# Side-chain changes in a minibinder for KH domain containing 1 like

The target was the rodent protein KH domain containing 1 like, or a portion of it.

Target sequence: MSTLGKKAWWTLPENFHSPLVLYMEEDLEKHIFGQGDEYLHSIEVHSHTLIQLEPWFTATGQTRVIVVGPPRARKWLLSMIRSLGSRDWCCQDQ

The starting design was a 72-residue helical minibinder.

Starting sequence: PSLSEQLKELTSHIFTLMEMYKGTKDEKKLMRLASEVYQIRMSKASPARKERRMNKVRRKADKLEAKYYANN

Backbone model:
């Protein structure tokens, strides 16, 4: 059997456990992923994750962001998002 | 809705079900279904084959949803 680090991560069901769920304001979403999501694919590739953006989910204009991937990849992505959104808007209610 | 949009919506549905079944053995079934949906998305199969596979996953997810409300 090959080591897990060299296979497509989405073939392993354990990588879908406990997805990371974030709620982002539109301005932060556009800052991170681009106005037309032009950065989304590059971020997914570099972070070894899949990122699903659900702008229709909330009535408040926030986008629900669902991140799946290996636990280390999700932690890395969360750290990057926190670094980019260190302003007050990322400190809304947990 | 396009096949791609249907696959994204099915993914969202499965994640909602995973939260409803958190901590149970059915959560593991849903993790496998989520993996199957992403494998469908990444495959080079024809749209018709992808749709058939997607519909099989949807039926399994719907049965788990119905089971949740029947037991509640």
């Amino acid at each position: 059997m090959s080591t897990l680090g060299k296979k497509a991560w989405w073939t392993l069901p354990e990588n879908f456990h406990s997805p990371l769920v974030l709620y982002m304001e539109e301005d932060l979403e556009k800052h991170i992923f681009g106005q037309g999501d032009e950065y989304l694919h590059s971020i997914e590739v570099h972070s070894h994750t899949l990122i699903q953006l659900e702008p229709w989910f909330t009535a408040t204009g926030q986008t629900r962001v669902i991140v799946v991937g290996p636990p280390r990849a999700r932690k890395w992505l969360l750290s990057m998002i926190r670094s980019l959104g260190s302003r007050d808007w990322c400190c809304q209610d947990q | 809705p396009s096949l791609s949009e249907q696959l994204k919506e099915l993914t969202s549905h499965i994640f909602t079900l995973m939260e409803m079944y958190k901590g149970t053995k059915d959560e593991k079934k849903l993790m496998r279904l989520a993996s199957e949906v992403y494998q469908i998305r990444m495959s080079k199969a024809s749209p018709a084959r992808k749709e058939r596979r997607m519909n099989k996953v949807r039926r399994k997810a719907d049965k788990l949803e119905a089971k949740y409300y029947a037991n509640n």

The site on the target combined a helical stretch bearing W10 and P13, a loop running from F16 to P19, and strands carrying L50, Q52, E54, I66 and V68. The binder faced it with helices 1 and 2.

All structures and binding outcomes were estimated by computation, and none was measured. Each mutant was made from, and compared with, the best binder so far, called the template.

## Hydrogen bonds and neighboring side chains

With S12D+E27L present, the binder's hold on the target was predicted to loosen greatly. Binder S12 had hydrogen-bonded to target E54, and binder E27 to target H17. The mutant had no reliable placement. Aspartate may have repelled E54, and leucine cannot hydrogen-bond through its side chain, but the two effects were not separated.

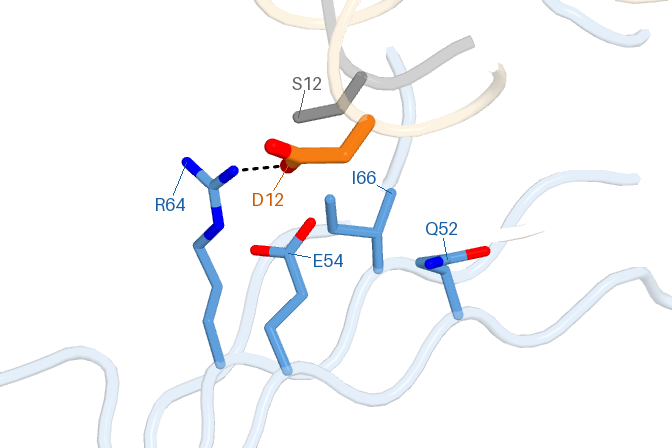
S12D near target Q52, E54, R64 and I66, with the old side chain gray, the new one orange and target residues blue. In every panel, a dashed line is a polar contact in that particular model; only those that persist from model to model count as bonds in the text.

When the binder took on S35I, its modelled engagement was severely impaired. The serine had hydrogen-bonded to the backbone of target W10 and rested against P13 and F16. No dependable complex emerged, perhaps because a branched, nonpolar side chain suited this spot beside the target's backbone poorly.

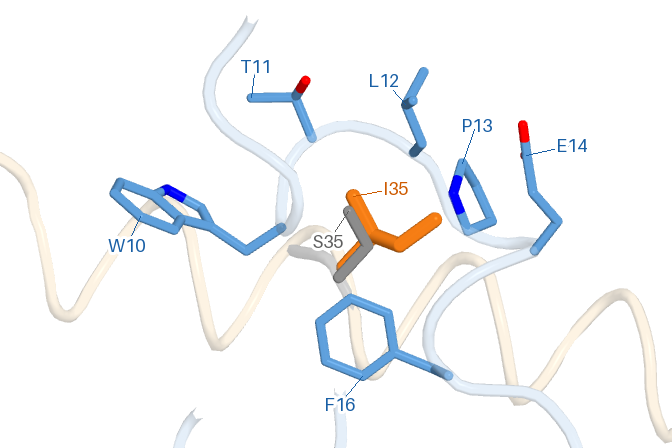
S35I, overlaid on the template's pose, near target W10, P13 and F16.

K8N+S35Y sharply weakened predicted binding. Binder K8 had formed a backbone hydrogen bond with target Q52, while tyrosine put a rigid ring in place of the small S35. The mutant's position was uncertain, and either change could have been responsible.

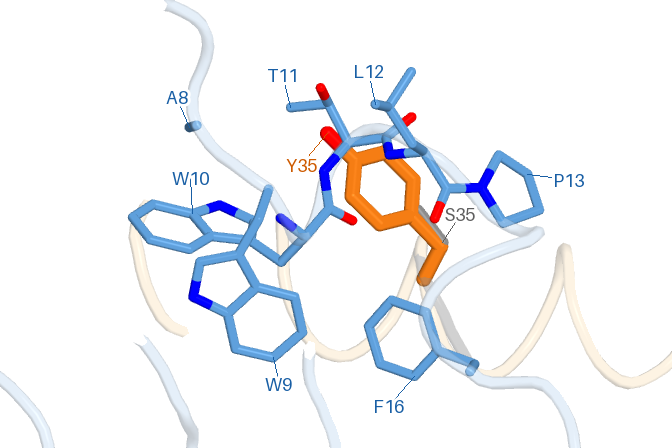
S35Y, overlaid on the template's pose, near target W9, W10, P13 and F16.

## The nonpolar center and helix 2

F15S+M18Y appeared to disfavor binding strongly in the model. Binder F15 had lain against target F16, P19, I66 and V68, whereas binder M18 only grazed the loop. No trustworthy pose was found. Serine probably left the nonpolar patch uncovered, although the tyrosine may also have interfered.

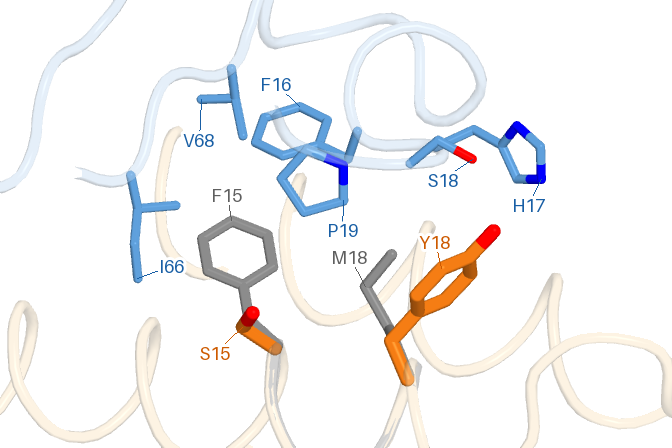
F15S+M18Y, overlaid on the template's pose, near target F16, P19, I66 and V68.

The R32L+S35I mutant was predicted to associate far less readily than the template, and could not be placed with confidence. Binder R32 had leaned on target P13. Since S35I alone had done similar harm, the result showed only that leucine at 32 did not rescue it.

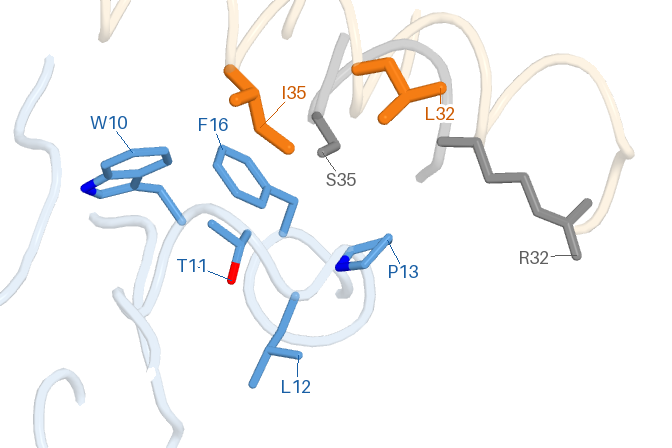
R32L+S35I near target W10, P13 and F16.

With F15V+A34L present, the binder's hold was predicted to tighten greatly, and this mutant became the template. Valine kept only the contact with target I66, and leucine met target F16 as alanine had. Binder R32 and Y38 lost touch with target P13 and W10, respectively, but the backbone of binder S12 and the binder's T16 gained hydrogen bonds to target R64. The smaller residue at 15 may have let helix 1 settle toward R64 while leucine filled space beside the loop, though neither change was tested alone.

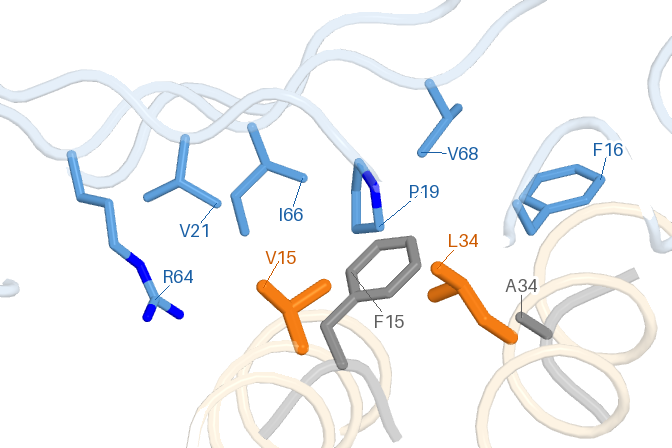
F15V+A34L near target F16, P19, V21, R64 and I66.

When the binder took on V15F+M31E, its computed engagement was greatly impaired. Phenylalanine regained target P19 and V68, and glutamate gave up target P13 while hydrogen-bonding to H17. The older contacts of binder R32 and Y38 returned, but binder S12 and T16 lost their bonds to target R64. This fitted the idea that a ring at 15 held helix 1 away from R64, without clearing the glutamate of blame.

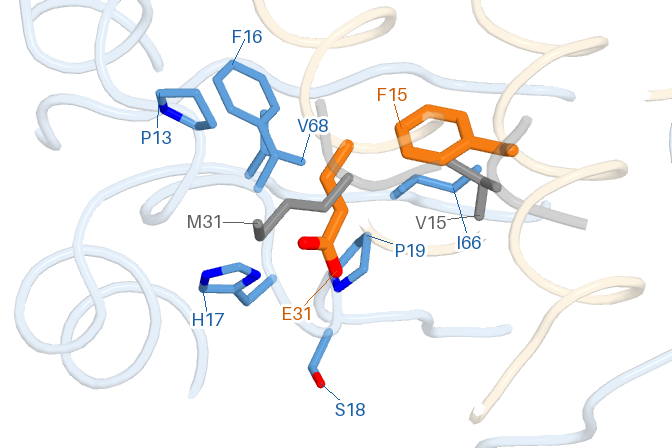
V15F+M31E near target P13, F16, H17, P19, I66 and V68.

R32M+S35R strengthened predicted binding, and both changes were carried forward. Binder R32 had only brushed target P13, and methionine made no lasting contact. Arginine at 35 lay against target P13 and F16 without serine's bond to the W10 backbone, and binder M42 left target L50. The contacts did not explain the gain, but this template evidently needed neither that bond nor a small residue at 35. Arginine's flexibility and polar tip may have suited the spot better than isoleucine or tyrosine.

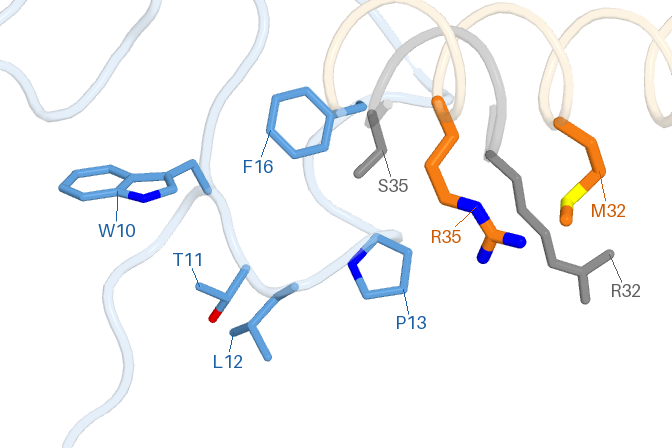
R32M+S35R near target W10, P13 and F16.

## The target's strand face

T16I+L34V appeared highly unfavorable to modelled binding, leaving no credible pose. Isoleucine lacked the hydroxyl with which binder T16 could bond to target R64, and valine shortened a side chain that by now rested on target P19. Either loss might have mattered.

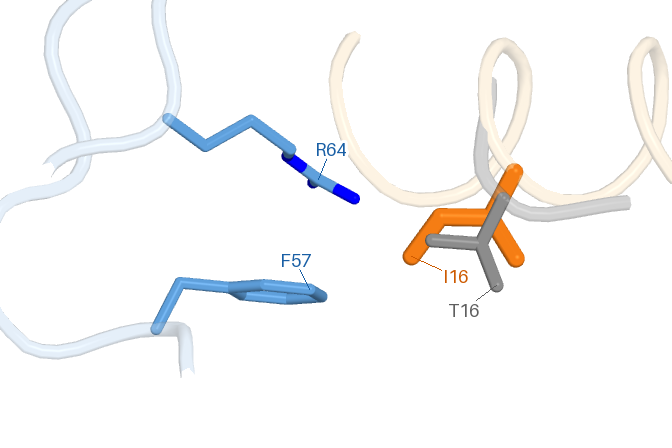
T16I near target F57 and R64.

The T16Y+Y38N mutant was expected to associate far less readily than the template. Tyrosine at 16 found no stable partner, and asparagine at 38 retained target F16 but lost L50 and V68. The binder shifted, picking up contacts with target P13, F16 and P19, while target R64 lost its bond to the binder's S12 backbone and its salt bridge with binder E19. Polar anchoring and nonpolar cover were thus lost together.

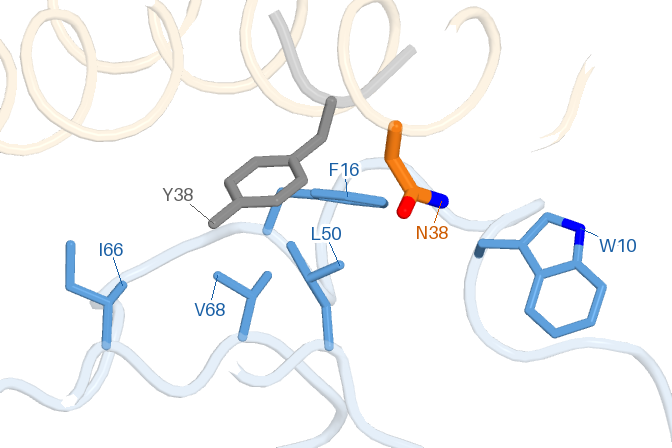
Y38N near target W10, F16, L50, I66 and V68.

With E19I present, the predicted hold loosened drastically. The glutamate had hydrogen-bonded to target Y23 and formed a salt bridge with R64, whereas isoleucine merely skimmed V21 and R64. New contacts from binder M31, R35 and M42 did not compensate. As a lone change, this pointed directly to the value of the carboxylate.

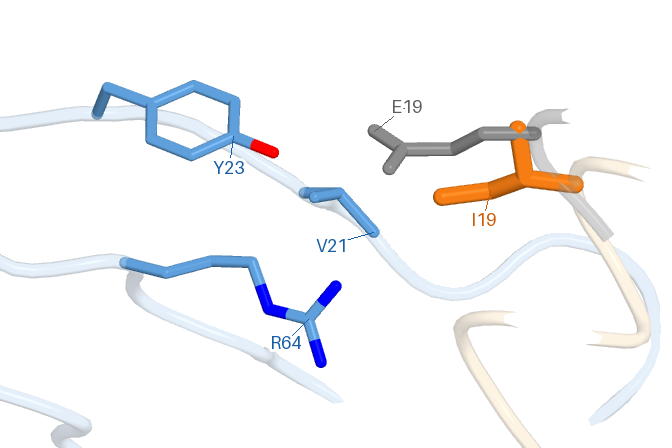
E19I near target V21, Y23 and R64.

## The loop and the flanks of the site

When the binder took on M31K, its computed engagement was enhanced, and the mutant became the template. Both methionine and lysine lay against target H17, so the contacts offered no explanation. Lysine may have preserved the nonpolar contact while presenting a charged end to solvent.

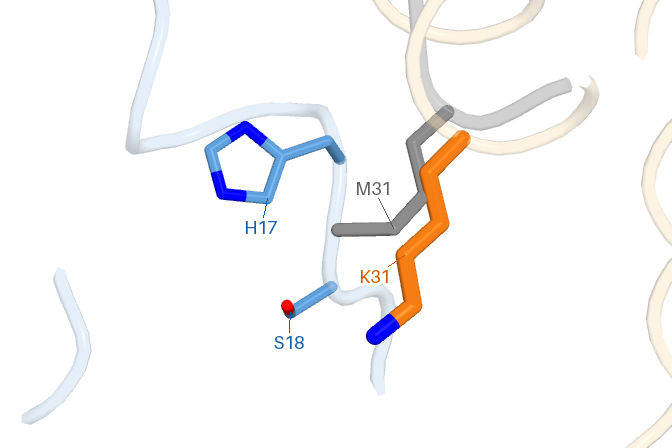
M31K near target H17 and S18.

K8L+V15F greatly weakened predicted binding, and no reliable complex was obtained. Binder K8 had touched target Q52 and bonded to it through the backbone, while V15 had nestled among target V21, R64 and I66. Phenylalanine may have crowded that space, although K8L could have contributed.

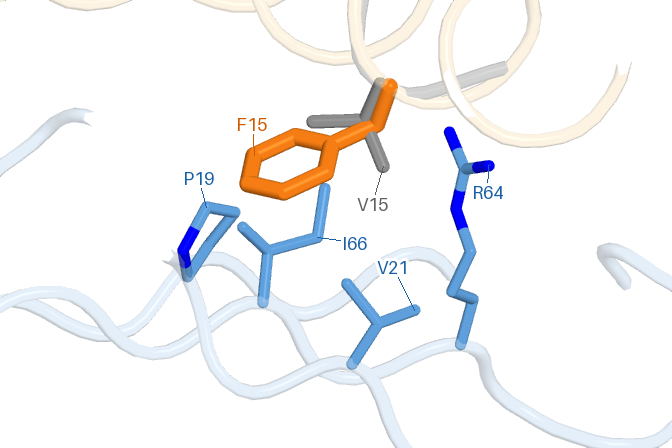
V15F, overlaid on the template's pose, near target P19, V21, R64 and I66.

L34V+M42N appeared to disfavor binding heavily in the model. Valine still reached target P19, but asparagine scarcely met target W10, against which methionine had rested. Binder T11 also lost target Q52. Reduced nonpolar cover was a plausible cause, though its division between the changes was unknown.

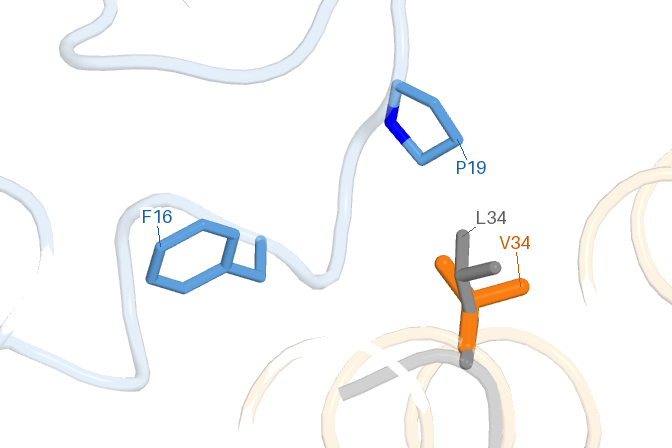
L34V near target F16 and P19.

The E19D+K31M mutant was predicted to associate far less readily than the template. Aspartate kept the charge but made no persistent contact, presumably being too short to reach target Y23 and R64. Methionine touched target F16 and H17, yet undid a favorable change, and binder V15 lost target V21.

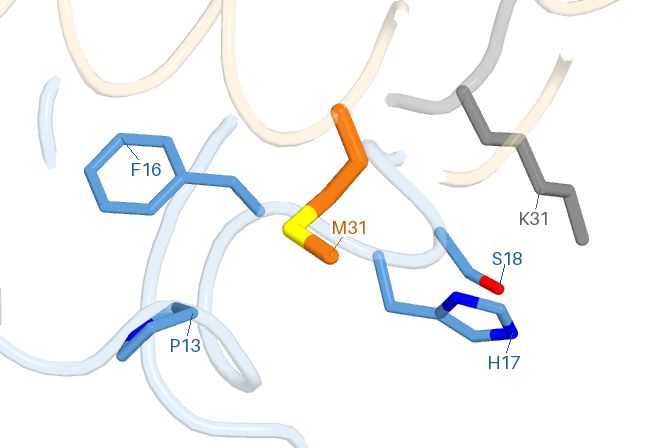
K31M near target P13, F16, H17 and S18.

With E19Y+M42F present, the modelled hold loosened greatly. Phenylalanine added target F16 and L50 to the W10 contact, but tyrosine replaced neither of glutamate's interactions, and binder V15 again lost target V21. The broader nonpolar contact apparently could not offset the missing carboxylate.

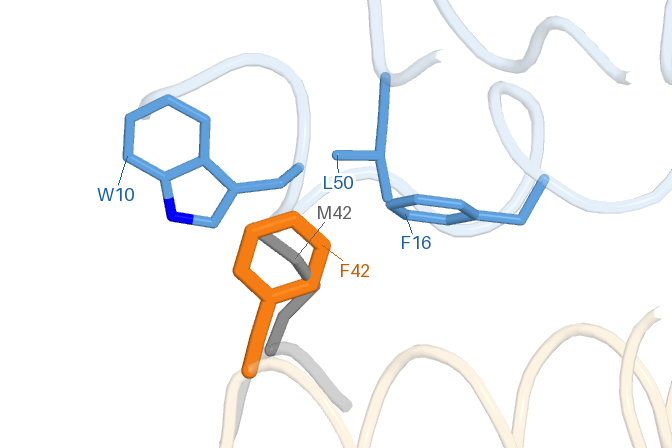
M42F near target W10, F16 and L50.

When the binder took on S12E, its predicted engagement was severely impaired, and its placement became uncertain. Serine had hydrogen-bonded to both target E54 and R64. Although glutamate might have paired with R64, it probably brought excess bulk and a like charge too close to E54, consistent with the earlier S12D mutant.

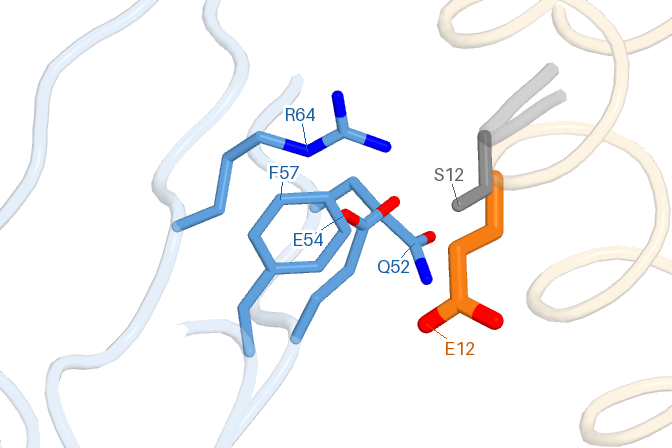
S12E near target Q52, E54, F57 and R64.

## The interface as a whole

The best design carried F15V+M31K+R32M+A34L+S35R. Its interface was modelled with confidence, and it was predicted to bind far better than the starting design.

Final sequence: PSLSEQLKELTSHIVTLMEMYKGTKDEKKLKMLLREVYQIRMSKASPARKERRMNKVRRKADKLEAKYYANN

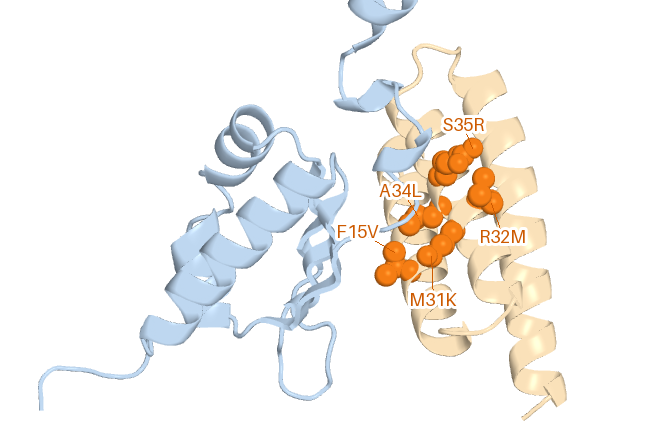
The final complex, with the target pale blue, the binder pale orange and side chains that differ from the start as orange spheres.

On helix 1, the predictions favored a polar network around target R64: a small serine at binder position 12 that also reached target E54, threonine at 16, and glutamate at 19 that also reached target Y23. Single changes supported positions 12 and 19 most directly. Between them, a compact valine at 15 fitted against target V21 and I66, while binder K8, T11 and R41 met target Q52.

On helix 2, the predictions favored nonpolar cover from binder L34 on target P19, Y38 on target F16, L50 and V68, and M42 on target W10, although this evidence came from paired changes. Long, flexible, charged side chains suited binder positions 31 and 35, beside target H17 and P13.

The predictions argued against an acid at binder position 12, any shorter or uncharged replacement tested at 19, and isoleucine at 35. Less directly, they discouraged aromatic rings at 15 and 35 and smaller residues at 34, 38 and 42. Added contacts elsewhere never made up for disrupting the bonds to target R64.